# Side-chain changes in a minibinder against a Corallococcus HEAT repeat protein

Target, a HEAT repeat domain-containing protein from Corallococcus: MMDAKAHRWLVNELDKWRVPVDLLELRKRGPEVFDALVEILEQGQLSARQRVNALWALSELSLYRGTFLARNTVLTRLAKTLVVGDEQELREAAARVLVHQFFQQVGHADLRPLLSAEELKSLLERAEALGLSDEVRDGVWSSFNRDTARRRPSE

Starting minibinder, 93 residues: SEEEKREGKREYVEKAIEAARFYIEKVLEDARDNGLDKEEAVGFIEVIVEYYQQNLKWFSADVPSAETRRRLREALAELDRIQREALAELERI

Predicted structure:
Amino acid sequence: MMDAKAHRWLVNELDKWRVPVDLLELRKRGPEVFDALVEILEQGQLSARQRVNALWALSELSLYRGTFLARNTVLTRLAKTLVVGDEQELREAAARVLVHQFFQQVGHADLRPLLSAEELKSLLERAEALGLSDEVRDGVWSSFNRDTARRRPSE
Amino acid sequence: SEEEKREGKREYVEKAIEAARFYIEKVLEDARDNGLDKEEAVGFIEVIVEYYQQNLKWFSADVPSAETRRRLREALAELDRIQREALAELERI
Repeated sequence: MMDAKAHRWLVNELDKWRVPVDLLELRKRGPEVFDALVEILEQGQLSARQRVNALWALSELSLYRGTFLARNTVLTRLAKTLVVGDEQELREAAARVLVHQFFQQVGHADLRPLLSAEELKSLLERAEALGLSDEVRDGVWSSFNRDTARRRPSE
Repeated sequence: SEEEKREGKREYVEKAIEAARFYIEKVLEDARDNGLDKEEAVGFIEVIVEYYQQNLKWFSADVPSAETRRRLREALAELDRIQREALAELERI
């Protein structure tokens, strides 16, 4: 686990950054950064801004191949919860994360059980009913439709 | 707040190339030195490039200046070059 000094540094960096977050320095600290961000996000002690930045940072860190399936399992679960939550900025960030997770399945079939097209569609419809800005709504649906069209389950 | 969002988006256009190179180099290192299968490596490279291409496209709709739009076009072209170079390097491994 990260020591207390590094943890304070991370929390402060999340407050400075807006989506998307530049994670170069965090990447150098290794895989413990992912676990620390999950802990920070789940504790609910952060501002909406910090939580949005943490969620976006987790999404980028999920690209790291080491524990790829395990990290994407955790991230997908978190995003499913947050995408139907009350706070619009966090809901929007979670919707973007879910769409990113969905298109990763094109190259990584082992991720497909984490999020079906049907489940994602339902979650996006619920998120839209709760409120999404036009930019986010249009962007997430555009990506969903493109990635669904790209899928060819048995050709 | 809106100003911070616009600045973050401009910074992301500049940083996405650096981030893509970081992750792709890790994939290439694993293919060279740590037994990563070449077919699996191709999959990771493609996901990395598409992740940053999608993020760049999302942020282009909000970026107002001609200079930032030019930087976006250059960043997308650079991602295509990075992908081609990475796949060619992988074939040589």

The binder's first two helices lay across a largely helical site. Target Trp56, Ser59, Glu60, Leu63 and His100 formed its middle, flanked by loops around Trp17 and Tyr64. All structures and outcomes here came from computational prediction and scoring of the interface, and none was measured. Each candidate was compared with its parent, the best design at that point.

## Candidate 1: p.Tyr51Gly

Binder Tyr51, in helix 2, hydrogen-bonded to target Ser59 and the Glu60 backbone and rested against Leu63 and His100. Predicted affinity decreased with glycine, and the parent was kept. Gly51 only grazed target His100. Removing the ring probably left a gap, and glycine may also have loosened the helix.

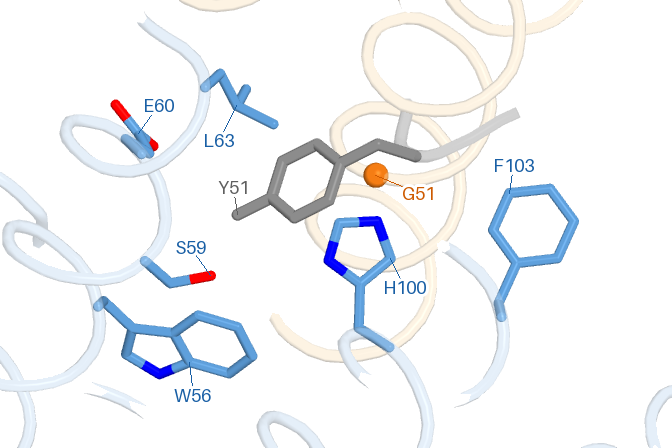
p.Tyr51Gly, with the old side chain gray, the new residue orange and target residues, including Ser59, Glu60 and His100, blue. In every panel, a dashed line is a polar contact in that particular model; some don't hold up in repeat predictions, and the text doesn't count them.

## Candidate 2: p.Tyr12Leu

In helix 1, binder Tyr12 lay against target Pro20. The candidate scored level with the parent and was set aside. Leucine made only a glancing contact with target Val19, suggesting that the ring's contact with proline had contributed little.

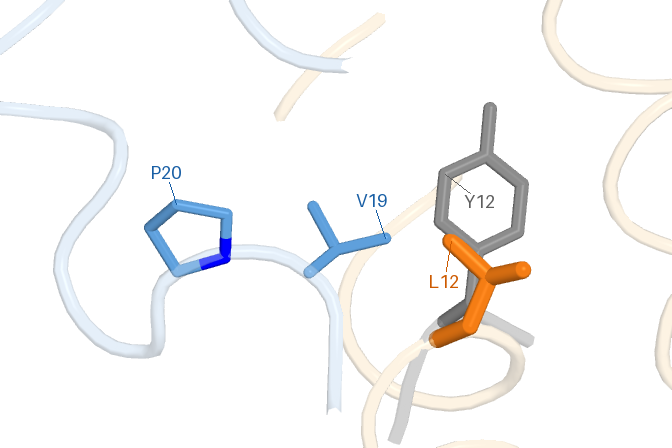
p.Tyr12Leu beside target Val19 and Pro20.

## Candidate 3: p.Tyr12Glu

The same binder tyrosine, next to target Pro20, became an acid. Predicted affinity was about the same, so Tyr12 stayed. The pose shifted, and glutamate lay against target Arg18. The position appeared to tolerate quite different chemistries.

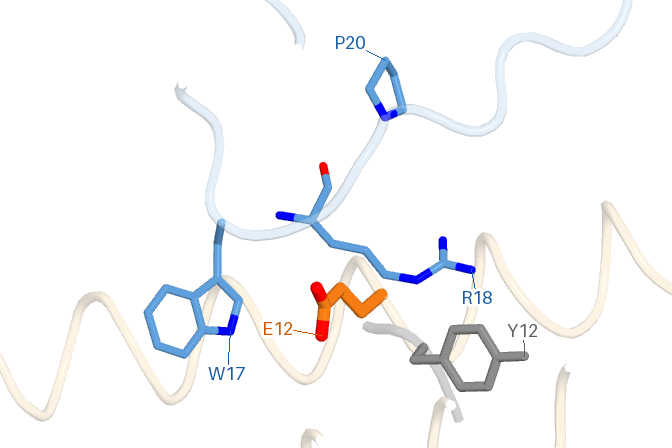
p.Tyr12Glu with target Trp17, Arg18 and Pro20.

## Candidate 4: p.Val47Glu

Binder Val47, in helix 2, touched target Gln104 and His108. Glutamate left predicted affinity essentially unchanged and was not retained. It hydrogen-bonded to both residues and reached target Phe103, but the cost of partly burying a charge may have cancelled those gains.

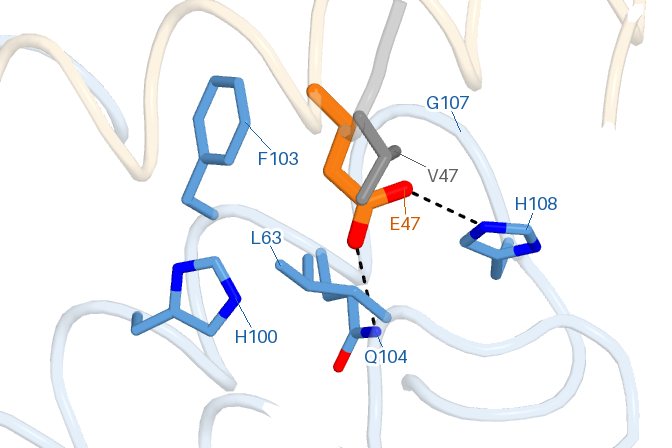
p.Val47Glu near target Phe103, Gln104 and His108.

## Candidate 5: p.Tyr23Met

Binder Tyr23, in helix 1, sat among target Arg27, Glu60, Leu63 and Tyr64 and hydrogen-bonded to the Glu60 backbone. Methionine scored alongside the parent, which remained. It touched only Arg27 and Leu63, so tyrosine's additional contacts seemed dispensable.

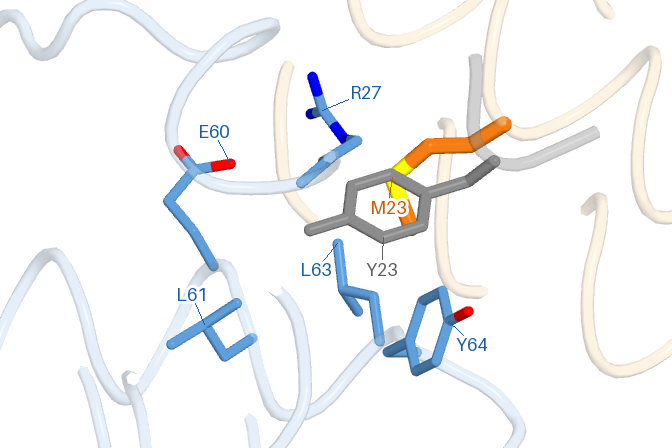
p.Tyr23Met among target Arg27, Glu60, Leu63 and Tyr64.

## Candidate 6: p.Asp62Tyr

Binder Asp62, in helix 2, placed a negative charge near target Glu135. Predicted affinity hardly moved with tyrosine, and the change was dropped. The ring settled against Glu135, replacing a like-charge pairing with no evident benefit.

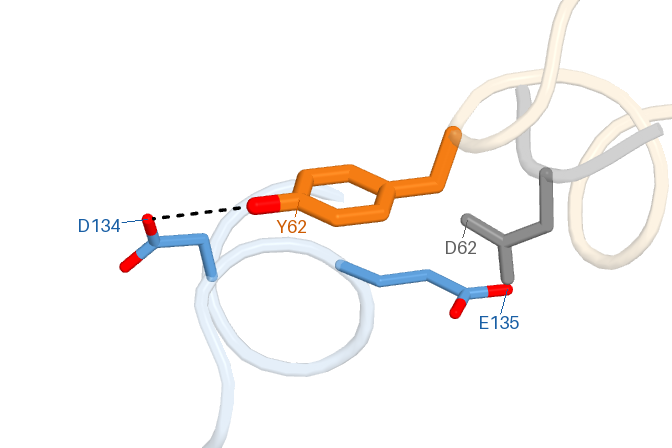
p.Asp62Tyr near target Asp134 and Glu135, with the old binder laid onto the new pose.

## Candidate 7: p.Asp62Leu

Leucine next replaced the binder aspartate near target Glu135. The candidate roughly matched the parent, and Asp62 stayed. Leucine found no lasting target contact. Both replacements suggested that any repulsion here was mild.

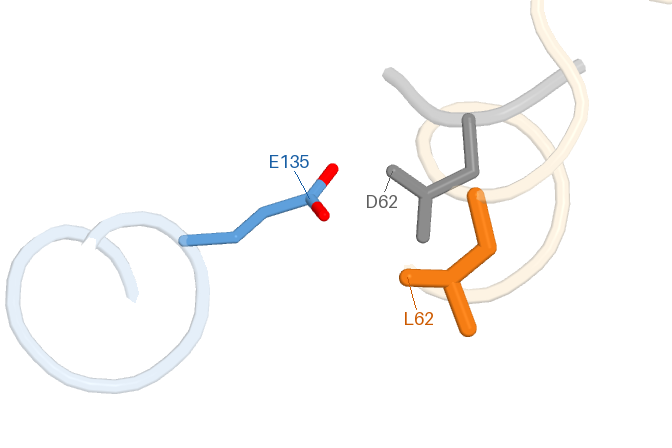
p.Asp62Leu with target Glu135.

## Candidate 8: p.Trp58Phe

Binder Trp58, in helix 2, leaned on target Arg96. Predicted affinity held steady, and tryptophan was kept. Phenylalanine preserved that contact and touched target Glu135 and Val136, so a smaller aromatic ring apparently sufficed in this parent.

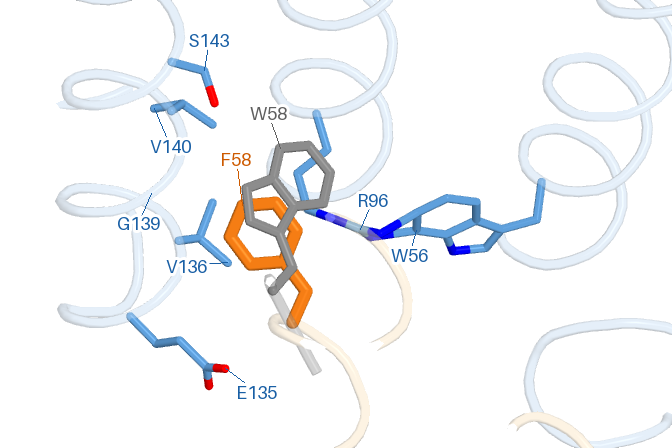
p.Trp58Phe near target Arg96, Glu135 and Val136.

## Candidate 9: p.Tyr23Leu

This change removed binder Tyr23 again, with its contacts to target Arg27, Glu60, Leu63 and Tyr64. Predicted affinity increased, and the candidate became the parent.

Leucine touched target Arg27 and Leu63, as methionine had. This time, however, binder Lys26 and Val27 also met target Tyr64, and binder Asp30 hydrogen-bonded to it, while some packing against target Arg65 was lost. The compact, branched side chain may have let helix 1 settle around Tyr64 in a way that tyrosine and flexible methionine did not.

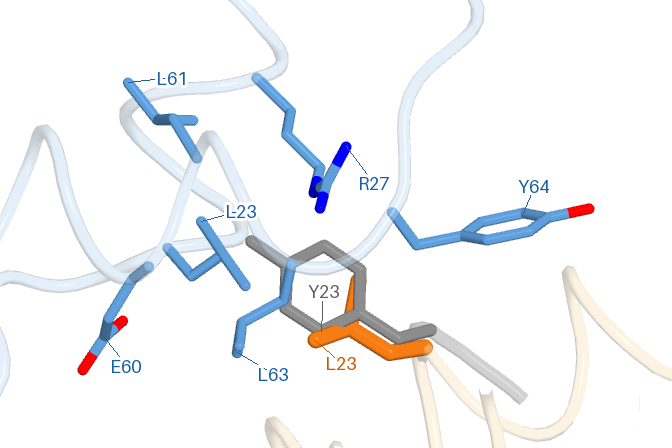
p.Tyr23Leu among target Arg27, Leu63 and Tyr64.

## Candidate 10: p.Lys9Phe

Binder Lys9, in helix 1, had no persistent contact with the target. With phenylalanine, the candidate scored far above the parent and replaced it.

The ring only brushed target Trp17, too little to explain so large a gain. Elsewhere, binder Glu4 formed a salt bridge with target Arg49 and binder Ala19 met target Leu23, although other contacts disappeared. Exchanging a charge for a hydrophobic ring may have helped reseat the helix.

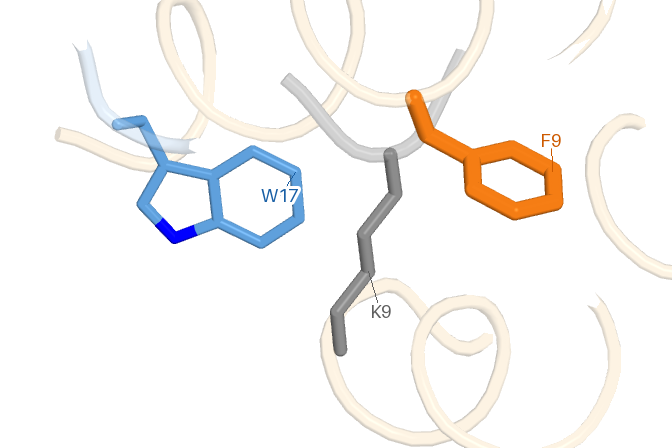
p.Lys9Phe beside target Trp17.

## Candidate 11: p.Asn55Met

Binder Asn55, in helix 2, lay against target Trp56 and hydrogen-bonded to His100. Methionine decreased predicted affinity and was discarded. It kept the Trp56 contact but lost the hydrogen bond. Binder Gln54 and Trp58 also parted from target His100, and binder Tyr51 lost its bond to target Ser59. The small amide probably helped organize this whole cluster.

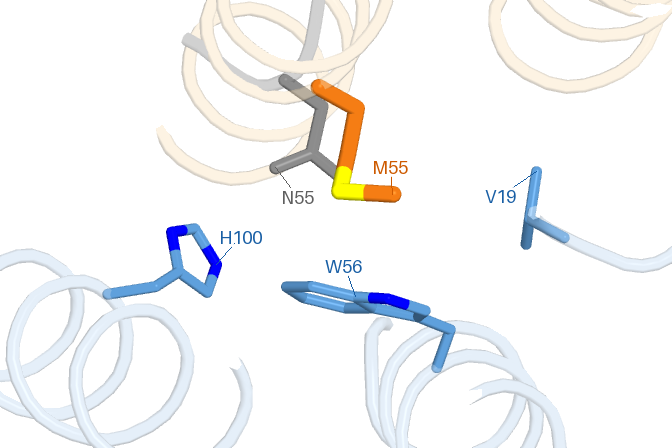
p.Asn55Met with target Val19, Trp56 and His100.

## Candidate 12: p.Phe9Trp + p.Phe44Ser

Binder Phe9 skimmed target Trp17, while binder Phe44, in helix 2, contacted target Arg65, Phe68 and His108. The pair scored above the parent, and both changes were carried forward.

Binder Trp9 now packed against target Trp17, and binder Ser44 touched target Tyr64. Helix 1 also gained contacts with target Val21 and Leu24. The larger ring may have improved aromatic packing, or serine may have eased crowding. Neither change was tried alone, so the credit could not be divided.

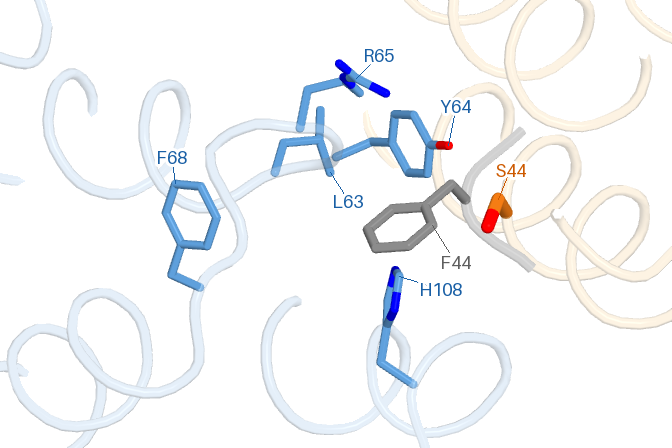
p.Phe44Ser near target Tyr64, Arg65, Phe68 and His108.

## Candidate 13: p.Lys15Tyr + p.Leu23Tyr

In helix 1, binder Lys15 touched target Val21, and binder Leu23 touched target Arg27 and Leu63. Predicted affinity decreased sharply, and the parent stood.

Both tyrosines hydrogen-bonded to target Glu60, with Tyr23 reaching its backbone, yet binder Val27 and Asp30 lost hold of target Tyr64. This reversed gains seen in candidate 9, consistent with a poorer fit for tyrosine at position 23. Tyr15 may have added crowding, but its share was not isolated.

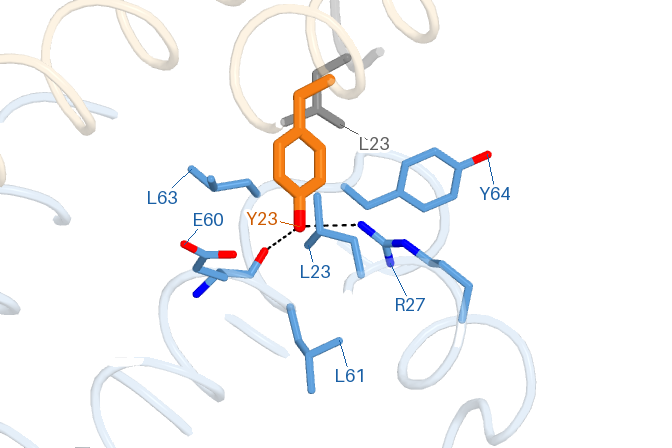
p.Leu23Tyr among target Arg27, Glu60, Leu63 and Tyr64.

## Candidate 14: p.Tyr52Lys

Binder Tyr52, in helix 2, hydrogen-bonded to target Arg27 and Glu60 and packed against Leu63. The candidate scored far below the parent and was dropped. Lysine made a salt bridge with Glu60, but the ring's packing vanished, along with several binder contacts to target Tyr64. A charge pair apparently could not replace a side chain that both filled space and linked two polar partners.

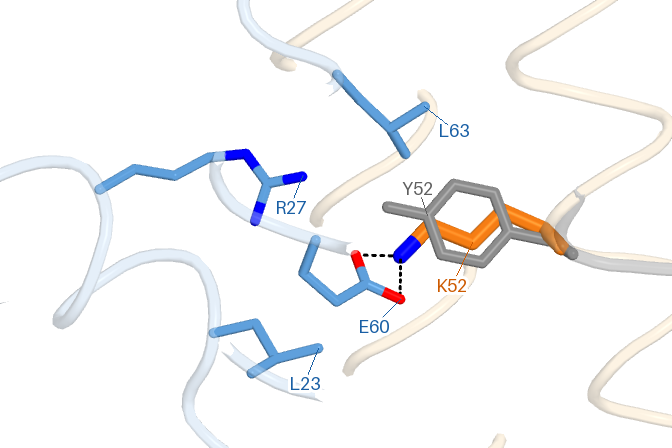
p.Tyr52Lys with target Arg27, Glu60 and Leu63.

## Candidate 15: p.Glu50Trp

Binder Glu50, in helix 2, rested on target Phe103 and formed a salt bridge with Arg146. A decrease in predicted affinity followed, so glutamate stayed. Tryptophan touched target His100 and Phe103, which probably did not repay the lost charge pair.

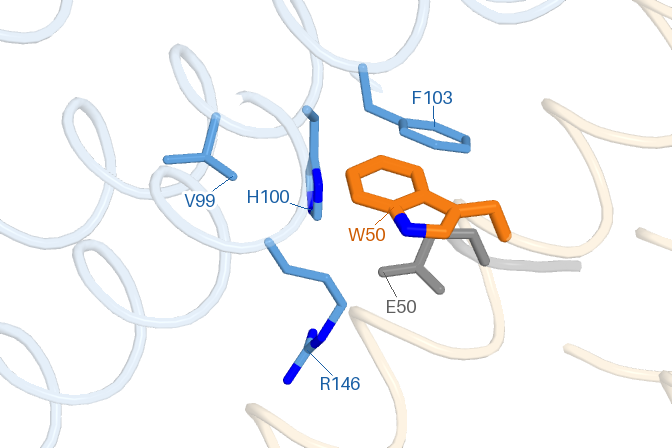
p.Glu50Trp near target His100, Phe103 and Arg146.

## Candidate 16: p.Glu11Thr

Binder Glu11, in helix 1, lay against target Val21. Threonine scored about even with the parent and was not adopted. It kept the same contact, suggesting that the charge mattered little there.

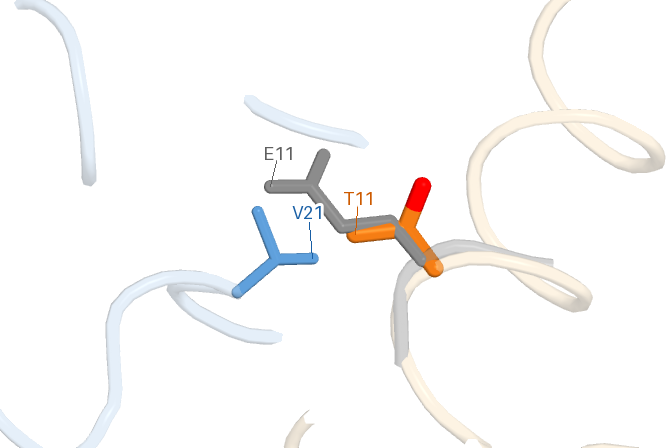
p.Glu11Thr beside target Val21.

## The best design and what the predictions favored

Candidate 12 was the best overall and scored far above the start. It carried p.Lys9Trp + p.Tyr23Leu + p.Phe44Ser, and its interface was predicted with confidence.

Final sequence: SEEEKREGWREYVEKAIEAARFLIEKVLEDARDNGLDKEEAVGSIEVIVEYYQQNLKWFSADVPSAETRRRLREALAELDRIQREALAELERI

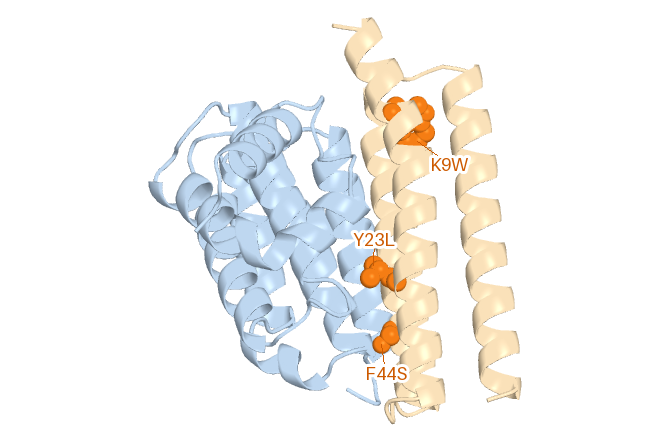
The final complex, with the target pale blue, the binder pale orange and side chains that differ from the start as orange spheres.

The predictions favored a helix 2 that combined packing with polar bonds. Binder Tyr51 and Tyr52 engaged the target patch around Ser59, Glu60 and Leu63, the small amide of binder Asn55 bonded to target His100, and the acid of binder Glu50 paired with target Arg146.

On helix 1, they favored an aromatic residue at binder position 9, facing target Trp17, and leucine at position 23, with nearby binder residues engaging target Tyr64. Serine at position 44 was supported only together with Trp9. Binder positions 11, 12, 47, 58 and 62 tolerated the replacements tried, without gain.

The predictions argued against stripping the ring from binder Tyr51 or Tyr52, trading the polar groups of Glu50 or Asn55 for hydrophobic bulk, and placing tyrosines at both 15 and 23.